The target was a cold-shock protein from Streptomyces, possibly a single domain of it.

Target sequence: MPNGIVKWFDSGRGVGVIAQDGAGREVVAYWSAIQGDQDRRLIEGERVLFNVTQDAAGIRADNIHRLPAG

Starting minibinder sequence: NNLSEEDERQIAGIINAIRDVLPRSDEEEEDVVRIARKFVEAFPDILTEEIVRILFKRYRDEIFEDNPDLSDELFERVREAFIRVAREQ

All structures and binding outcomes here were computed from modeled complexes rather than measured.

## Candidate 1: positions 9 and 42

Against the target, Arg9→Ala with Ala42→Ile made for a far worse predicted binder. In the starting design, binder Arg9, in helix 1, lay against target Gln54 and Ile59, while binder Ala42, in helix 2, rested on target Val17. The variant could not be placed reliably. Branched isoleucine may have crowded a small site, though it was not tested alone.

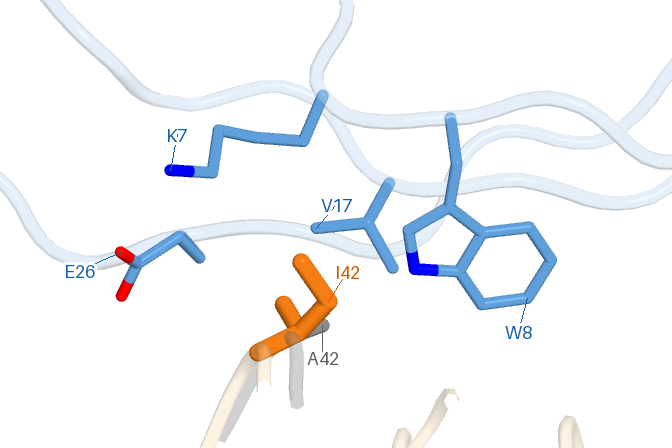
Ala42→Ile near target Lys7, Trp8, Val17 and Glu26, with the old side chain gray, the new one orange and target residues blue. The close-ups each come from a single predicted structure, whose polar contacts are dashed; the text counts only contacts that most of the models share.

## Candidate 2: position 20

The Asp20→Thr variant was predicted to bind more avidly than the parent sequence. In helix 1, the aspartate had hydrogen-bonded to target Tyr30, which threonine only grazed. Binder Asn16 took over that bond, releasing the backbone of target Ala57. Removing a charge beside the aromatic ring may have lowered the cost of shedding water. Thr20 was carried forward.

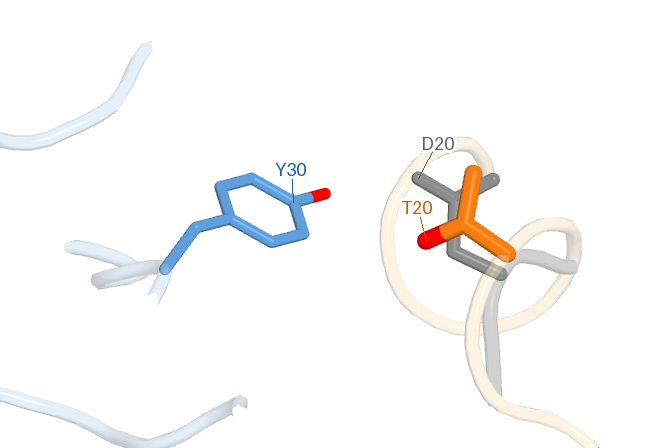
Asp20→Thr beside target Tyr30.

## Candidate 3: positions 7 and 21

Modeled binding after Asp7→Glu and Val21→Asp deteriorated sharply, and no dependable complex emerged. In helix 1, binder Asp7 had formed a salt bridge with target Arg25, and binder Val21 had sat against target Arg13. Lengthening the acid may have strained the bridge, or a charge may have been ill suited to valine's nonpolar contact.

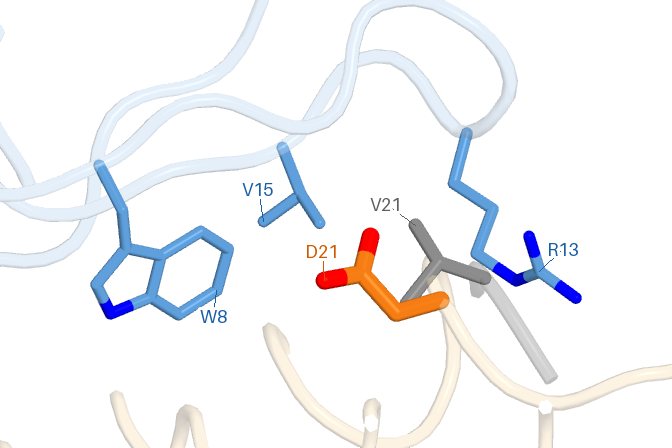
Val21→Asp overlaid on the parent's pose, near target Trp8, Arg13 and Val15.

## Candidate 4: positions 9 and 42

Judged against the parent sequence, Arg9→Leu with Ala42→Ser conferred improved predicted binding. Binder Leu9 kept the backbone hydrogen bond and nonpolar contact with target Ile59. Binder Ser42 stayed against target Val17 and added a hydrogen bond to target Trp8, suggesting that a small hydroxyl suited this spot. Binder Gln10 also engaged target Arg25. Both substitutions were kept, their separate contributions unknown.

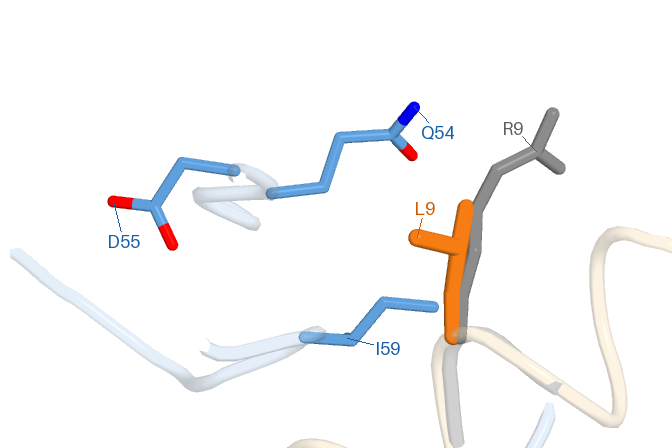
Arg9→Leu near target Gln54, Asp55 and Ile59.

## Candidate 5: positions 6, 39 and 43

Together, Glu6→Ala, Phe39→Val and Phe43→His were a strongly affinity-reducing change in the model, leaving the binder's position uncertain. Binder Glu6 had leaned on target Arg25. Binder Phe39 in helix 2 had met target Trp8, and Phe43 in the following loop had covered target Val17, Glu26 and Val28. Smaller or more polar replacements probably covered this largely hydrophobic surface less well.

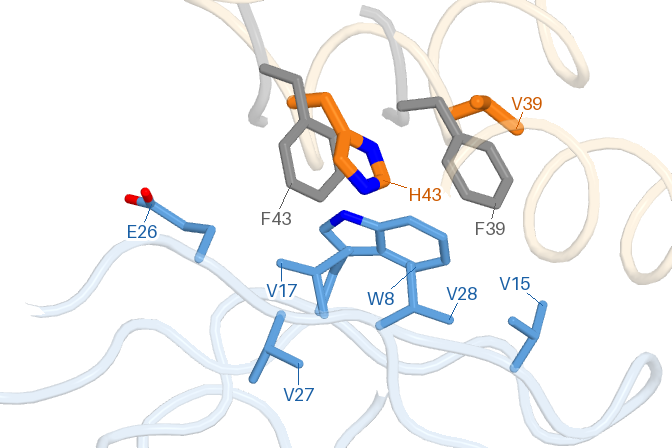
Phe43→His and Phe39→Val overlaid on the parent's pose, near target Trp8, Val17 and Val28.

## Candidate 6: positions 12, 23 and 38

Ala12→Val, Pro23→Ser and Lys38→Glu made for a much poorer predicted binder, with no trustworthy placement. Binder Ala12 had skimmed target Ala57 and Gly58, and the binder's loop residue Pro23 had brushed target Arg13. Binder Lys38 had lain along target Trp8, hydrogen-bonding to it through backbone. Crowding, a looser loop or charge reversal beside the ring could each have contributed.

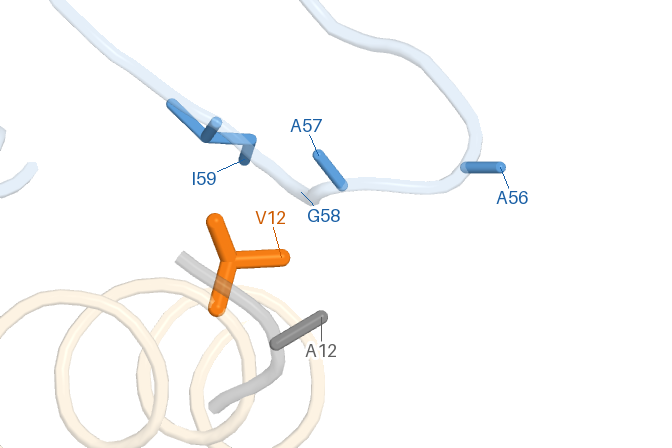
Ala12→Val overlaid on the parent's pose, near target Ala56, Ala57, Gly58 and Ile59.

## Candidate 7: position 35

The Ile35→Val variant was expected to bind about as well as the parent sequence. Both helix 2 side chains touched target Arg13, so the extra methyl group seemed dispensable. Target Arg25 traded its contacts with binder Gln10 for a salt bridge with binder Glu6. The parent was retained.

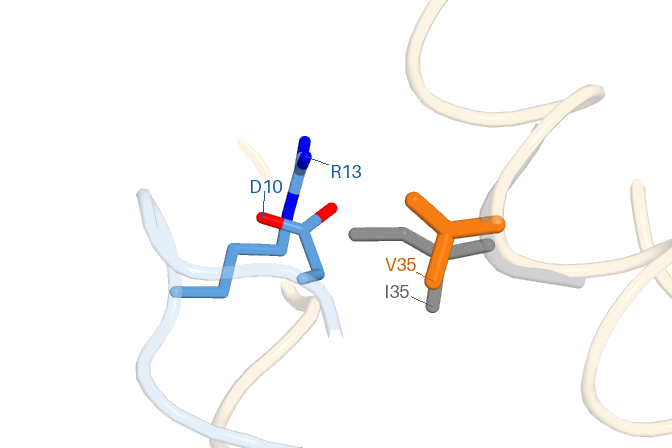
Ile35→Val near target Asp10 and Arg13.

## Candidate 8: positions 14, 39 and 41

Predicted binding after Ile14→Met, Phe39→Tyr and Glu41→Asp fell steeply, and the modeled complex was unreliable. Binder Ile14 and Glu41 had only marginal contact with target Val28 and Lys7, respectively. Adding a hydroxyl to binder Phe39, beside target Trp8, may have disturbed a nonpolar fit, but the cause was not isolated.

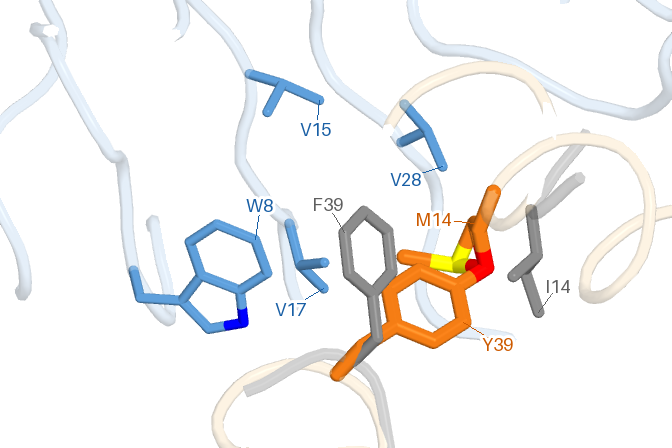
Phe39→Tyr and Ile14→Met near target Trp8, Val15, Val17 and Val28.

## Candidate 9: positions 35 and 41

Relative to the parent sequence, Ile35→Leu with Glu41→Asp conferred essentially no change in predicted binding. Binder Leu35 preserved the contact with target Arg13. Binder Asp41 gained a hydrogen bond involving backbone with target Lys7, while binder Gln10 lost its bond to target Arg25. Neither substitution was adopted here, but Asp41 now looked an unlikely sole cause of the previous result.

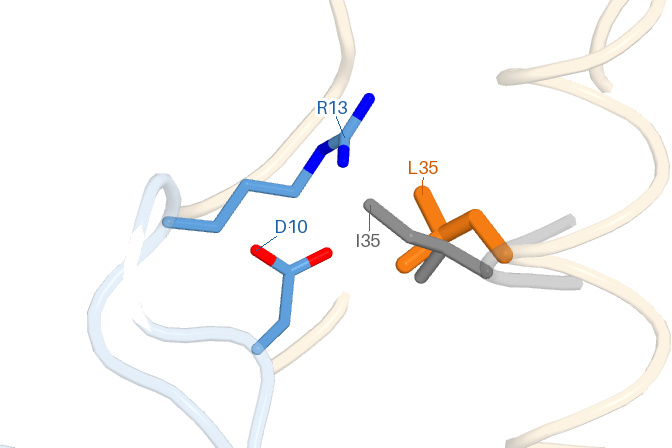
Ile35→Leu near target Asp10 and Arg13.

## Candidate 10: positions 7, 42 and 43

The combination of Asp7→Glu, Ser42→Asn and Phe43→Ile greatly reduced computed affinity and yielded no credible complex. It altered the binder's salt bridge to target Arg25, its hydroxyl beside target Trp8 and its ring over target Val17 and Val28. As in Candidate 1, a larger residue at binder position 42 may have lacked room.

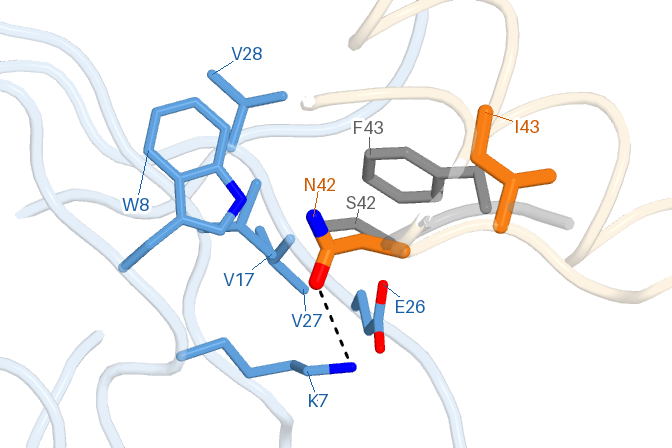
Ser42→Asn and Phe43→Ile near target Trp8, Val17, Glu26 and Val28.

## Candidate 11: positions 17, 23 and 28

Against the target, Ala17→Phe, Pro23→Ser and Glu28→Gln made for a far weaker predicted binder, whose placement was unresolved. Binder Ala17, in helix 1, had nestled against target Val28 and Tyr30, where a phenyl ring plausibly could not fit. Binder Pro23 had been peripheral, and binder Glu28 had made no consistent target contact.

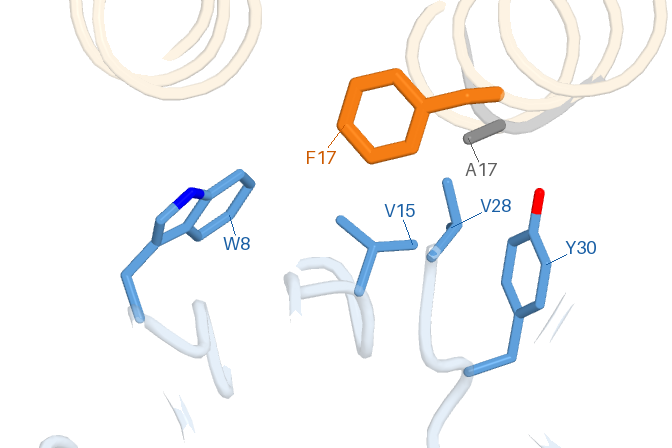
Ala17→Phe near target Trp8, Val15, Val28 and Tyr30.

## Candidate 12: positions 1, 29 and 50

The variant with Asn1→Ser, Glu29→Phe and Glu50→Arg was predicted to bind more avidly than the parent sequence. These sites, at the binder's N-terminus and in helices 2 and 3, had no lasting target contact before or after, and binder Gln10 lost its hydrogen bond to target Arg25. The contacts did not explain the gain. All three were carried forward.

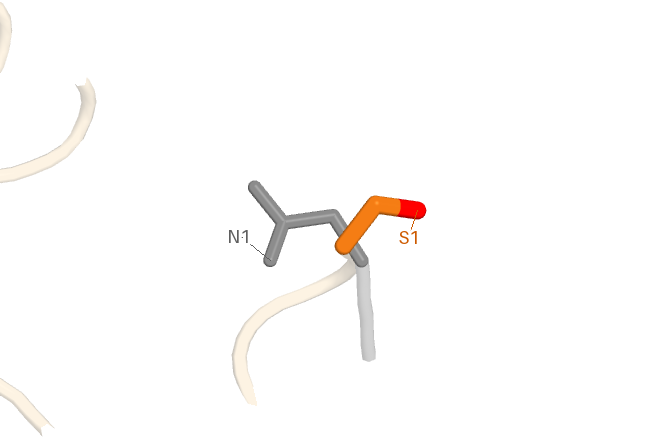
Asn1→Ser, with no target residue close enough to be drawn.

## Candidate 13: positions 16, 17 and 21

Computed binding after Asn16→Leu, Ala17→Leu and Val21→Glu deteriorated greatly. Binder residue 16 left target Ala57 and only brushed target Tyr30, while binder residue 17 lost target Val28 and Tyr30 altogether. Binder Glu21 traded a backbone hydrogen bond with target Arg13 for a salt bridge, which did not compensate. Bulk at position 17 may have displaced helix 1.

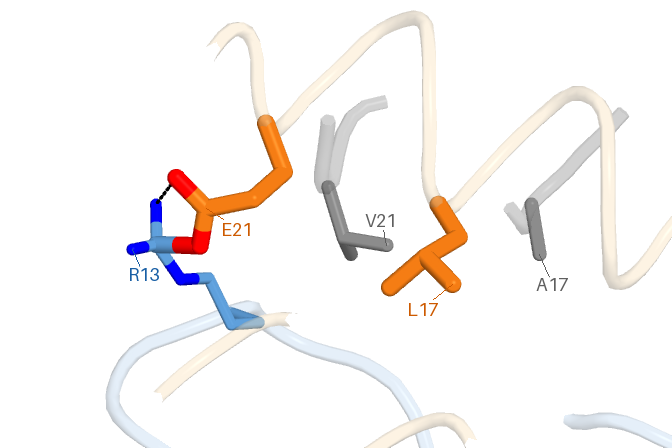
Ala17→Leu and Val21→Glu near target Arg13, with the parent overlaid on the new pose.

## Candidate 14: position 9

Judged against the parent sequence, Leu9→Ala left predicted binding about the same. Like leucine, alanine touched target Gln54 and Ile59, and it made a backbone hydrogen bond with the latter. Side-chain size apparently mattered little here, pointing to binder Ile42 as the likelier liability in Candidate 1. Leu9 stayed.

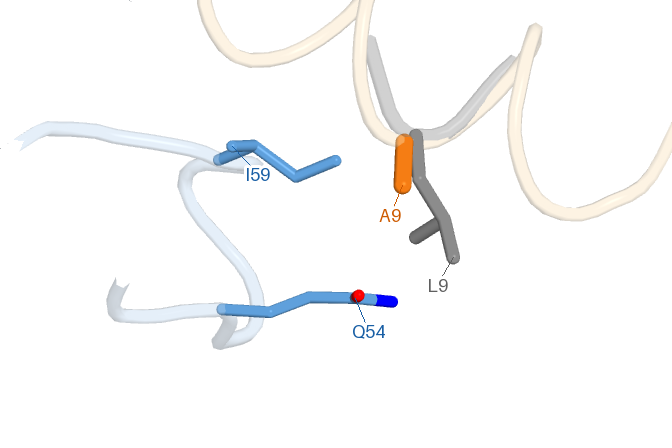
Leu9→Ala near target Gln54 and Ile59.

## Candidate 15: positions 10, 16 and 31

Gln10→Phe, Asn16→Trp and Asp31→Glu were jointly an affinity-reducing change in the model. Binder Phe10 spread over target Arg25, Val27 and Ile59 but lost glutamine's hydrogen bond to the backbone of target Glu26. Binder Trp16 still touched target Ala57. Binder Glu31 kept the salt bridge to target Arg13 but approached target Asp10, while binder Arg24 neared target Arg13. The lost bond and like-charge pairings may have outweighed the added contact.

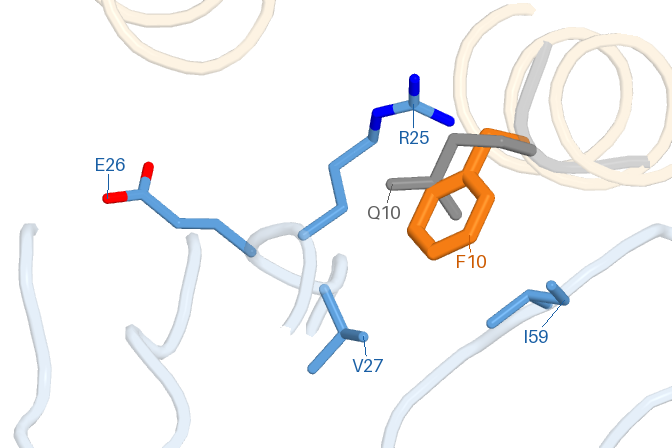
Gln10→Phe near target Arg25, Glu26, Val27 and Ile59.

## Candidate 16: positions 21 and 43

Val21→Arg with Phe43→Lys made for a far worse predicted binder, lacking a convincing bound arrangement. On the parent's geometry, binder Arg21 would face the like charge of target Arg13, and binder Lys43 would put a charge where a ring had covered target Val17 and Val28. Either could have been costly.

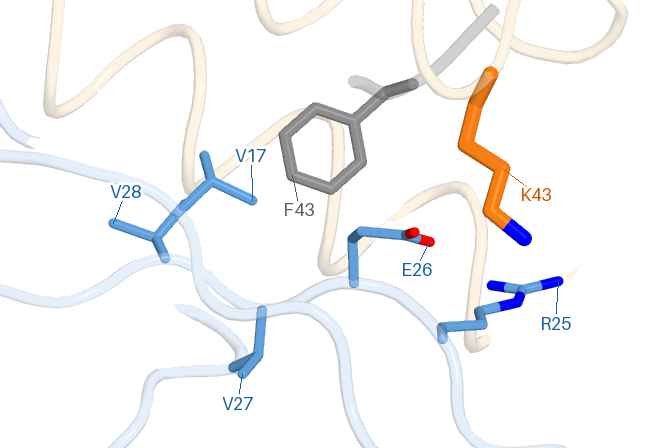
Phe43→Lys overlaid on the parent's pose, near target Val17, Glu26 and Val28.

## Candidate 17: positions 16, 21 and 35

The variant with Asn16→Met, Val21→Ile and Ile35→Leu was expected to bind more avidly than the parent sequence. Binder Met16 and Ile21 kept their contacts with target Ala57 and Arg13, respectively. Binder Leu35 now reached target Trp8 and Asp10 as well as Arg13, and binder Leu22 gained a backbone hydrogen bond with that arginine. Fuller nonpolar contact may have helped, although Leu35 had brought no gain in Candidate 9. All three were kept.

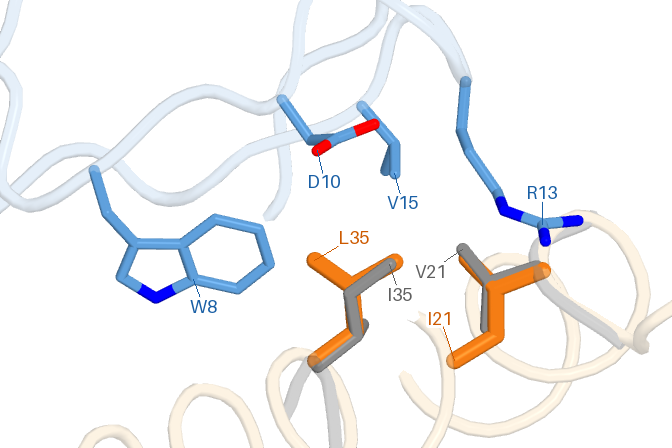
Ile35→Leu and Val21→Ile near target Trp8, Asp10, Arg13 and Val15.

## Final design

Candidate 17 was the best overall, predicted to bind far better than the starting design, with a confidently modeled interface. It combined the substitutions from Candidates 2, 4, 12 and 17.

Final sequence: SNLSEEDELQIAGIIMAIRTILPRSDEEFEDVVRLARKFVESFPDILTERIVRILFKRYRDEIFEDNPDLSDELFERVREAFIRVAREQ

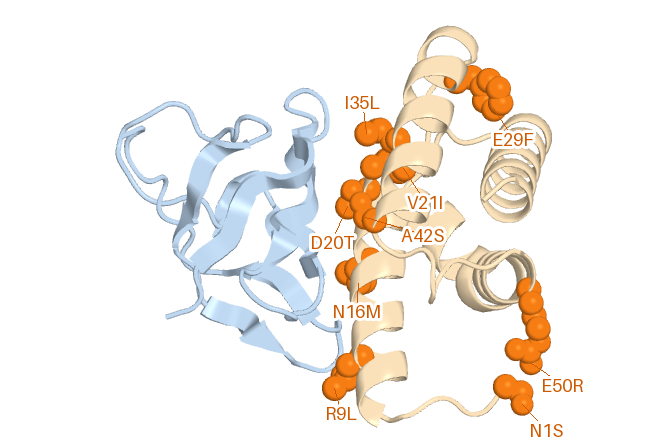
The final complex, with the target pale blue, the binder pale orange and side chains differing from the start as orange spheres.

## What the predictions favored

The predictions favored covering target Trp8, Val17 and Val28 with binder Phe39 and Phe43, supported by Lys38 and by small residues at 17 (alanine) and 42 (serine or alanine). Around target Arg13, they favored aliphatic side chains at binder positions 21 and 35, with acidic Glu28 forming a salt bridge in the final model. Along helix 1, binder Asp7 paired with target Arg25, Gln10 bonded to the backbone of target Glu26, and position 9 met target Ile59 backbone to backbone, accepting leucine or alanine. Threonine was preferred to aspartate at binder position 20, beside target Tyr30.

The models argued against bulk at binder positions 17 and 42, either charge at 21, replacing Phe39 or Phe43, and bringing like charges near target Asp10 or Arg13. These cautions were inferences, since each came from candidates with several substitutions.